Target, a bacterial chromosome partitioning protein: MIIAIANRKGGTGKTTTSVNLAAEWGRQGARVLVIDLDTQGHCALGLGCAHKRPANACIHTIFRHAHTELPSLIESTPVTGVDLLAADTRFDGRGLEWGVDCLYQCLQRDHLISAYTHIIIDTPPTLDAVLINALTAADGVVLPLIPHHLSEVGALQLAQLIYKVRSSYNPRLKSIGILPIMLDARLNLHRQVLDNLIKHFGQARILRGIRSNIRLAEAFAAAQPVCYFSPRSPGAMDYHLLSKELASLWEAHF

Starting nanobody (VHH), numbered sequentially along the chain: QWQLVESGGGLVQAGGSLRLSCTASGFTFSEYEMGWYRQTAGNEREWVAFIAGETIKVYADSVEGRFTISRDNAKNTVYLQMNSLKPEDTAVYYCAARYEDARRREPTLYWGQGTPVTVSS

Structure prediction before any mutation:
């Protein structure tokens, strides 16, 4: 099962989701691969793997050299059950042309789809060829967003791209799953935006929310997933429940 | 029992226009994503246009700017307005209805019988 984590806004919501879902499935006994396509490189930080890497040790090298064998780029992480294909923080992609399915072809060629039960792709925030490559490889998309009025516009723009990729390149791609994050039940604005998202996308596409929880930010600063940093926190519980919901929604072919 | 019935196909000269219609029955139309596909002899079906809800509309690059998809939920009907038609648009056009249940791996997918469109040069 290949899941893309996509967000038009940069920041910790996308990476926090990628890292904490990976850790939840890893501690449940899954073999998880995290693919970090966002040049901010935050997945390595959140997984406790921050260090300097040459460009040819990072996943983005496949966009320069499509013959590169992915197993040579895979790193183990301190997080149980979780391996990483780390981002190249200097990658800019200018002057390069890739097929829309370059990443998927590499995953198939190197048998990684069978080697890992869960593959999580942390995507860049820009609507570009790297994002299209992630969506062409994915079985489903999770869109983390803070319930603000501008989040609706970004969600609609991303939904249009997802439907175009599904129709043109990847018929396996399931509809968008919207993940509300930093939820505060006391804020009327959050409820109003969620009601609007339900009107646009339908109730079935709105996932369980992740509550606002300081332990999520503290866990990232400590370079640990929240389930290890603060296992009884609301943030840890919410990502655990999300991991179960996603397993139920996307039938595992295992 | 579900149905999708396409209409509005025919013969038209290059540069002309046609409006295809597809009327649905036997399911809750407003809950389904609607699309148009086309097929030429000896080739696979090609996606043309897609509409989700009332506002999300997407088009294949070959038809963008010339074709417009729309729907009328009160009439259970999806439309494809085809302007500036080219001989390359000659195909059988199929209406499709798609319902993705998040609890299922595979979507429900219904196909119409198709309506032929011929664009003469």
């Amino acid at each position: 099962m290949i899941i893309a984590i996509a967000n038009r806004k940069g920041g910790t919501g996308k990476t926090t989701t990628s890292v904490n879902l990976a850790a939840e499935w890893g501690r449940q006994g899954a073999r998880v691969l995290v693919i970090d396509l966002d040049t901010q490189g935050h997945c390595a930080l959140g997984l406790g793997c921050a260090h300097k890497r040459p460009a040819n040790a990072c996943i983005h090298t496949i966009f320069r050299h499509a013959h590169t064998e992915l197993p040579s780029l895979i790193e183990s992480t301190p997080v149980t059950g979780v391996d990483l294909l780390a981002a190249d923080t200097r990658f800019d992609g200018r002057g390069l042309e890739w097929g829309v399915d370059c990443l998927y072809q590499c995953l198939q060629r190197d048998h990684l789809i069978s080697a890992y039960t869960h593959i999580i792709i942390d995507t860049p925030p820009t609507l570009d060829a790297v994002l299209i490559n992630a969506l062409t490889a994915a079985d489903g998309v999770v869109l983390p967003l803070i319930p603000h009025h501008l989040s609706e516009v970004g969600a609609l723009q991303l939904a249009q791209l997802i439907y175009k990729v599904r129709s043109s390149y990847n018929p396996r791609l399931k509809s968008i799953g919207i993940l509300p994050i930093m939820l505060d039940a006391r804020l009327n604005l959050h409820r109003q935006v969620l009601d609007n998202l339900i009107k646009h996308f339908g109730q079935a596409r709105i996932l369980r929310g992740i509550r606002s929880n300081i332990r999520l930010a503290e866990a990232f600063a400590a370079a640990q997933p929240v389930c290890y940093f603060s296992p009884r926190s609301p943030g840890a519980m919410d990502y655990h429940l999300l991991s179960k919901e996603l397993a139920s929604l996307w039938e595992a072919h295992f | 029992q579900w149905q999708l019935v396409e209409s509005g196909g025919g013969l038209v000269q290059a540069g002309g226009s046609l409006r295809l219609s597809c009327t649905a029955s036997g399911f809750t139309f407003s809950e389904y994503e609607m699309g148009w596909y086309r097929q030429t002899a000896g080739n696979e079906r090609e996606w043309v246009a897609f509409i989700a809800g009332e506002t999300i509309k997407v088009y294949a690059d070959s038809v963008e700017g010339r074709f417009t998809i729309s729907r009328d939920n009160a009439k259970n009907t999806v439309y494809l307005q085809m302007n500036s038609l080219k001989p390359e648009d000659t195909a059988v056009y199929y209406c499709a209805a798609r319902y993705e249940d998040a609890r299922r791996r595979e979507p429900t997918l219904y196909w119409g019988q198709g309506t032929p469109v011929t664009v003469s040069s």

All structures and outcomes below come from computation, and none is an experimental measurement.

## Variant 1: A52V

A52V, in CDR2 of the starting nanobody, is predicted to be beneficial. Both alanine and valine rest against target Y163, and the larger, branched side chain probably covers the aromatic ring more fully. Binder V58 also comes into contact with Y163, while binder E100 loses its hydrogen bonding to target S175. This variant becomes the running best.

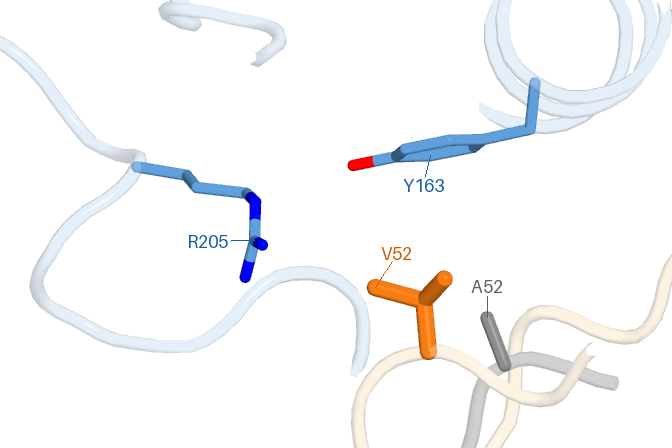
A52V beside target Y163 and R205, with the old side chain in gray, the new one in orange and target residues in blue. In every panel, a dashed line is a polar contact in that particular model; the description keeps to bonds found in a majority of the models.

## Variant 2: I56L, V58M and E100W

With I56L and V58M in CDR2 and E100W in CDR3, predicted affinity is lower than for the running best. Binder L56 keeps target Q160, Y163 and F201 but trades L156 for A159, and binder M58 trades target K164 for Q160. The tryptophan lies against target K174, as the glutamate did, and adds a hydrogen bond to the backbone of target L249.

Removing an acid near a basic patch may be costly, but the three effects cannot be separated. None of these substitutions is kept.

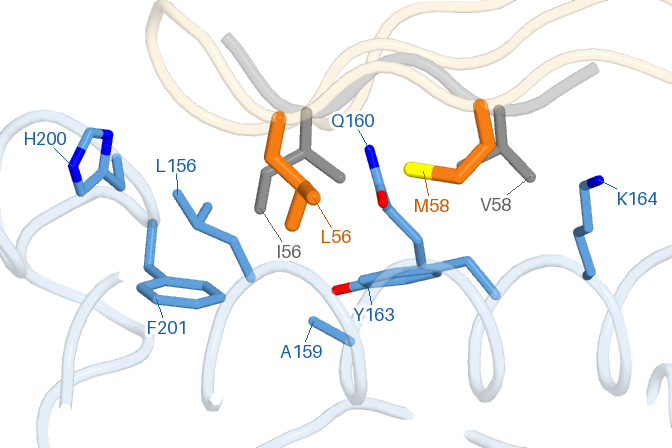
I56L and V58M among target L156, A159, Q160, Y163, K164 and F201.

## Variant 3: R98I

The CDR3 substitution R98I is strongly disfavored by the calculation. Binder R98 lies against target R166, so removing its positive charge might seem a way to relieve repulsion. Yet the isoleucine variant cannot be placed reliably on the target. Arginines can stack despite their like charges, and a short, branched hydrocarbon may be unable to replace such a contact. R98 stays.

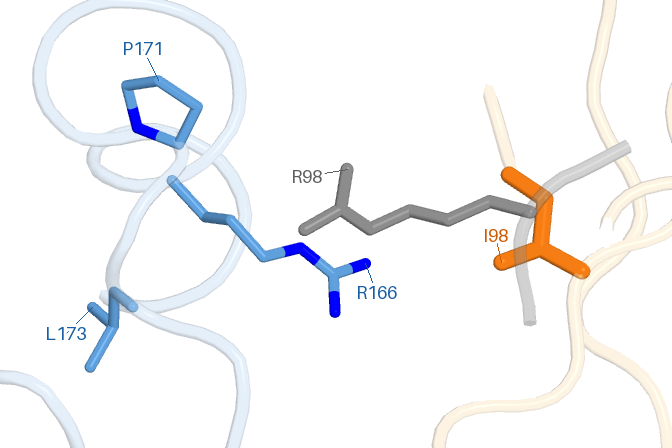
R98I near target R166, P171 and L173.

## Variant 4: R98Y

With R98Y at the same position, predicted affinity decreases sharply. Again there is no trustworthy model of the complex from which to read new contacts. Tyrosine is large and flat but does not stand in for arginine beside target R166, which suggests that reach or the guanidinium group matters more than bulk. The running best still carries only A52V.

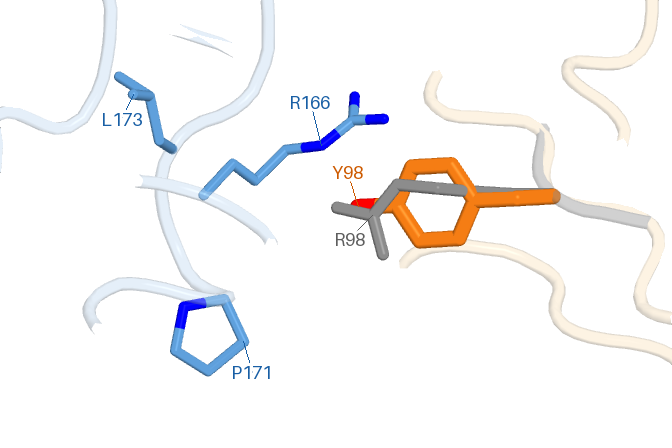
R98Y, superimposed on the earlier design's pose, with target R166, P171 and L173.

## Variant 5: A102V and T108I

When A102V and T108I are made together in CDR3, predicted binding is improved. Binder A102 touched target L249, whereas the valine settles against target I176, G177 and L207 and forms a main-chain hydrogen bond with A204. Nearby, binder E100 gains salt bridges to target R166 and R205, and binder D101 meets target A204.

Position 108 has no persistent target contact as either residue. The valine's fit in a nonpolar patch is therefore the likelier cause, although it is not tested alone. Both substitutions enter the running best.

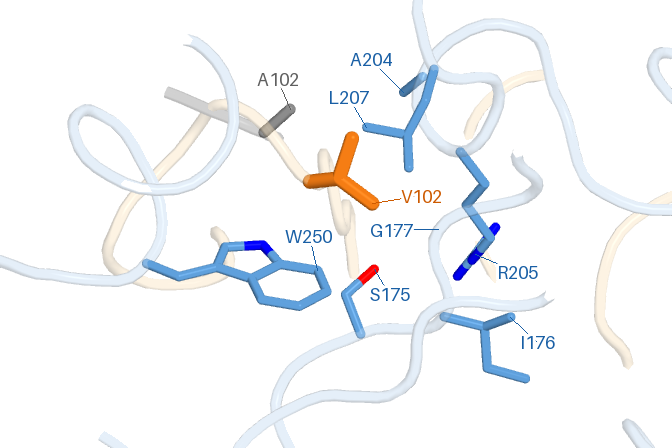
A102V, with the old binder superimposed on the new pose, beside target I176, G177, A204 and L207.

## Variant 6: R103K

R103K, in CDR3, is predicted to be deleterious. The arginine hydrogen-bonds to the backbone of target A204 and I206 and lies against target E245, forming a salt bridge. Lysine keeps the charge but holds no steady contact, and binder E100 loses its salt bridges too. The site seems to need the broad guanidinium group, which can donate hydrogen bonds in several directions within one plane. R103 is retained.

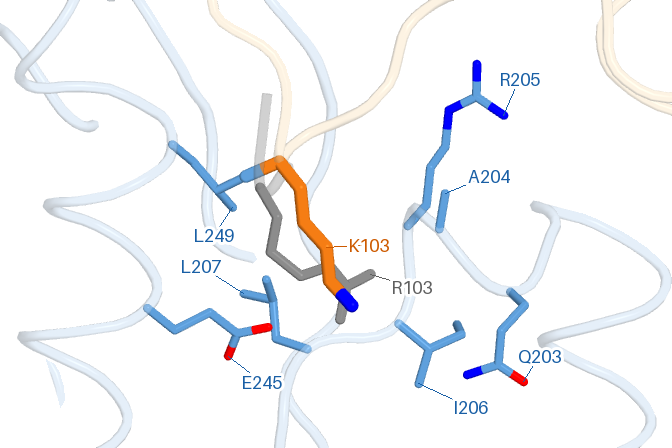
R103K with target A204, I206, L207, E245 and L249.

## Variant 7: R103M

Predicted affinity also decreases with R103M. Methionine is long and flexible, but its side chain has neither charge nor a hydrogen-bond donor, and it finds no lasting partner. Binder E33 and E100 both lose their salt bridges to target R205. Taken with the lysine result, this suggests that neither length nor charge alone reproduces the arginine's role. The running best is unchanged.

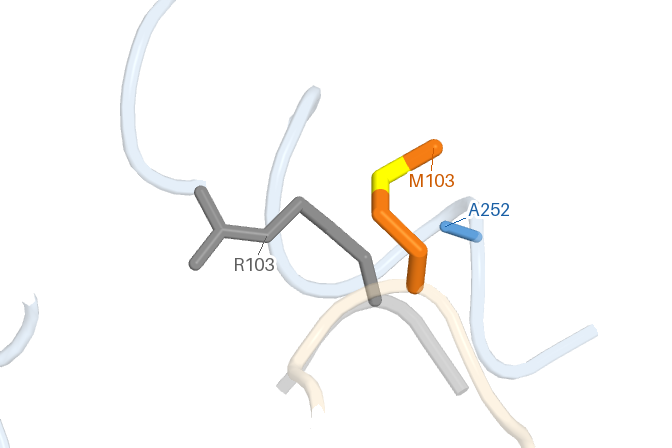
R103M, with the old binder superimposed on the new pose, near target A252.

## Variant 8: E106R

The calculation disfavors E106R, a charge reversal in CDR3. The glutamate forms a salt bridge with target K174, while the arginine only grazes that lysine, as might be expected when attraction gives way to repulsion. The salt bridge from binder E100 to target R205 also disappears, as does the packing of binder R103 against target E245. E106 stays.

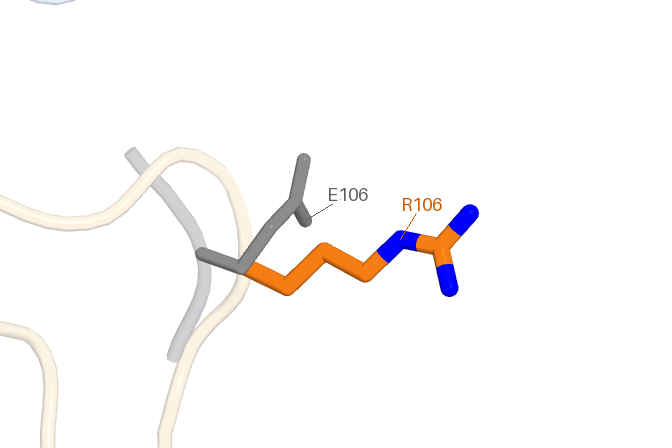
E106R, with the old binder superimposed on the new pose and no target residue near enough to draw.

## Variant 9: E100D, D101S and V102P

The adjacent CDR3 substitutions E100D, D101S and V102P are together favored by the calculation. The shorter acid at binder position 100 keeps its contact with target S175 and its salt bridge to R205, but gives up R166. Binder S101 adds a hydrogen bond to the backbone of target A204. Binder P102 stays against target G177 and L207, losing I176 and the main-chain bond to A204.

Elsewhere, binder R98 gains a hydrogen bond to the backbone of target L173, and binder E33 loses its salt bridge to target R205. Proline may stiffen the loop in a suitable shape while serine takes over the bond to A204, but the gain belongs to the set. All three join the running best.

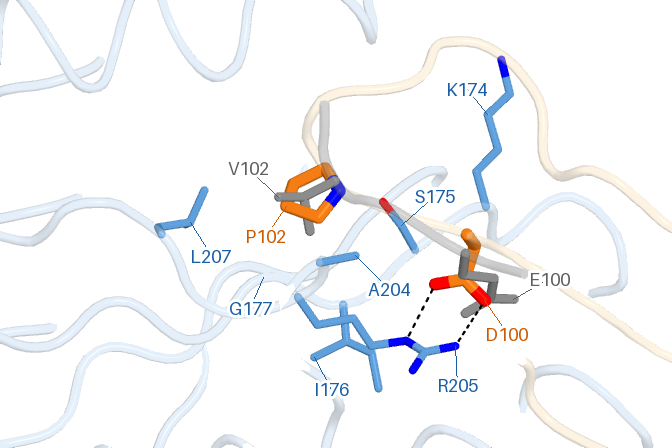
V102P and E100D beside target S175, G177, A204, R205 and L207.

## Variant 10: T55A, D100E and P107L

Combining T55A in CDR2 with D100E and P107L in CDR3 gives a much lower predicted affinity. Alanine still touches target H200 but lacks the hydroxyl for threonine's hydrogen bond. The glutamate lies against target K174, without the aspartate's salt bridge to target R205, and leucine fails to keep proline's contact with K174.

The main-chain bond between binder E54 and target K199 is also lost. With losses in both loops, no single substitution can be blamed, and none is carried forward.

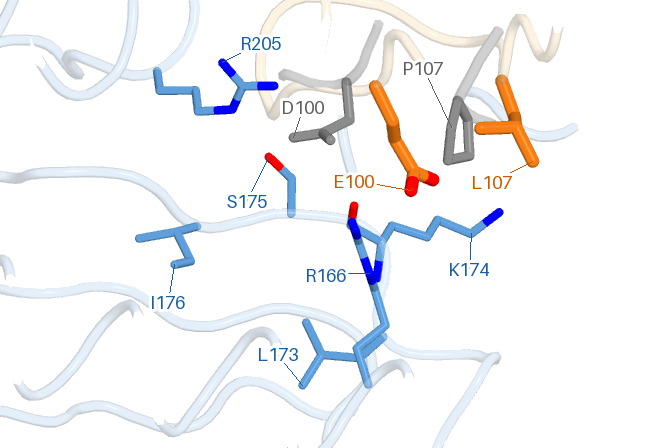
D100E and P107L near target R166, K174, S175 and R205.

## Variant 11: R98I and S101G

R98I and S101G, both in CDR3, are predicted to be strongly deleterious as a pair. In the running best, binder R98 rests on target R166 and hydrogen-bonds to the backbone of L173 and K174. Isoleucine does neither and merely brushes target R205. Glycine exchanges the serine's hold on target A204 for glancing contacts, and may also loosen the loop.

R98I alone is strongly disfavored in variant 3, so it could account for much of this result, and the cost of S101G remains uncertain. Both are dropped.

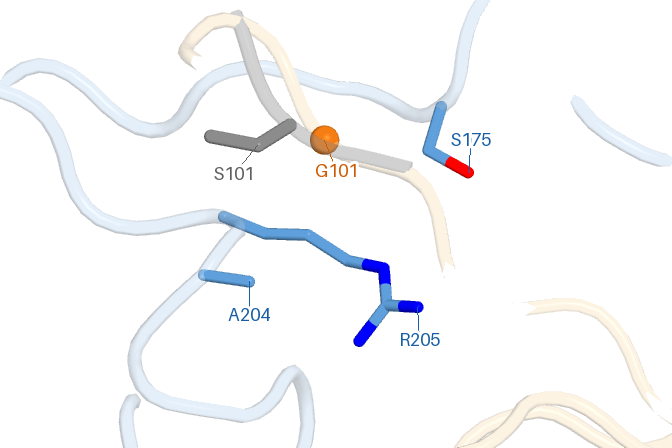
S101G beside target S175, A204 and R205.

## Variant 12: P102V and R105G

With P102V and R105G in CDR3, predicted binding is greatly reduced. Valine keeps target L207 but loses G177, and binder S101 no longer packs against target A204. Glycine preserves the hydrogen bond from the binder backbone to target K174.

These modest changes do not explain so large a drop. Removing a proline and adding a glycine could make the loop too flexible, though this is an inference. The running best stands.

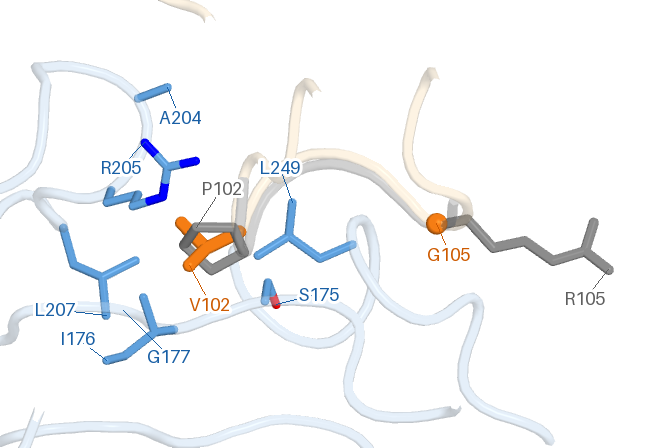
P102V and R105G with target G177, A204, L207 and L249.

## Variant 13: T55A and P102V

Pairing T55A in CDR2 with P102V in CDR3 is heavily disfavored by the calculation. Binder A55 loses the hydrogen bond to target H200 and hardly reaches that residue. Its neighbors let go as well: binder E54 of target K199, and binder I56 of H200. The valine regains a main-chain bond with target A204 but leaves G177.

Each substitution also appears in another strongly disfavored variant, which hints that T55 and P102 both matter without isolating either. Neither substitution is kept.

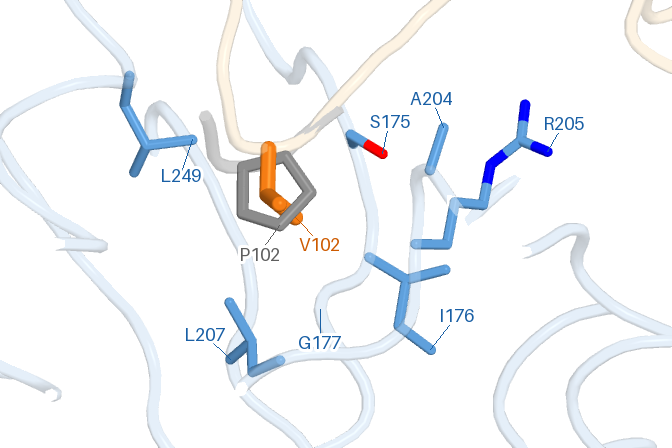
P102V among target I176, G177, A204 and L207.

## Variant 14: E33Q and R105Y

For E33Q in CDR1 with R105Y in CDR3, predicted affinity is far lower. In the running best, binder E33 forms a salt bridge with target R166, and the backbone of binder R105 bonds to target K174. The variant yields no dependable binding geometry, so its contacts are unknown. Neutralizing E33 might leave target R166 and binder R98 short of a balancing charge, but the tyrosine could also be responsible. The pair is discarded.

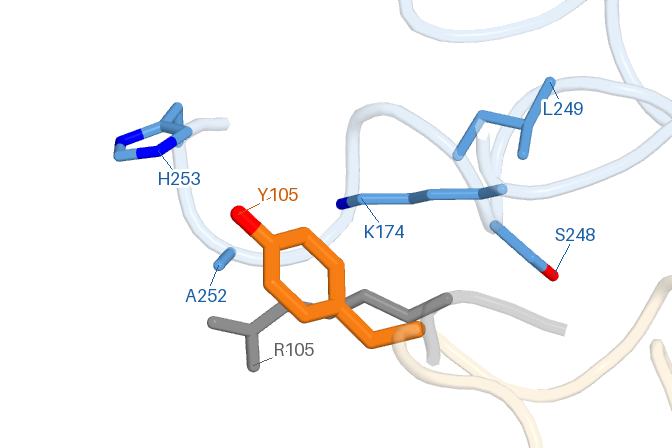
R105Y, superimposed on the earlier design's pose, near target K174, S248, L249, A252 and H253.

## Overall best

Variant 9 ranks highest, with a predicted affinity far above that of the start and a confidently modelled interface. It differs from the start by A52V, E100D, D101S, A102P and T108I.

Its sequence: QWQLVESGGGLVQAGGSLRLSCTASGFTFSEYEMGWYRQTAGNEREWVAFIVGETIKVYADSVEGRFTISRDNAKNTVYLQMNSLKPEDTAVYYCAARYDSPRRREPILYWGQGTPVTVSS

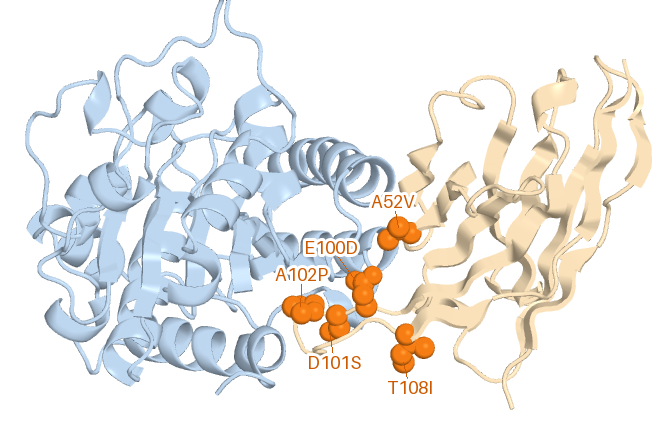
The whole final complex, with the target in pale blue, the binder in pale orange and the side chains that differ from the start as orange spheres.

## What the predictions favor

On the helical surface around target Y163, the predictions favor branched nonpolar side chains in CDR2: valine over alanine at binder position 52, alongside I56. Binder T55 supplies a small hydroxyl-bearing partner for target H200. In the framework, W47 covers target K164 and S167.

The target's basic residues are met by acids. Binder E33 pairs with target R166, binder D61 and E64 with target K164, binder D100 with target R205, and binder E106 with target K174. Of these pairings, only the last is probed by a single substitution.

In CDR3, the clearest preference is for arginine at binder positions 98 and 103, both of which reach the target backbone. Between them, D100, S101 and P102 are favored as a group, providing a short acid, a small hydrogen-bonding side chain and a rigid nonpolar ring.

The calculations argue against replacing either arginine, even to remove an apparent charge clash at 98 or to keep the charge with lysine at 103. They also disfavor a positive charge at 106, and combinations that strip polar contacts or are likely to make CDR3 more flexible.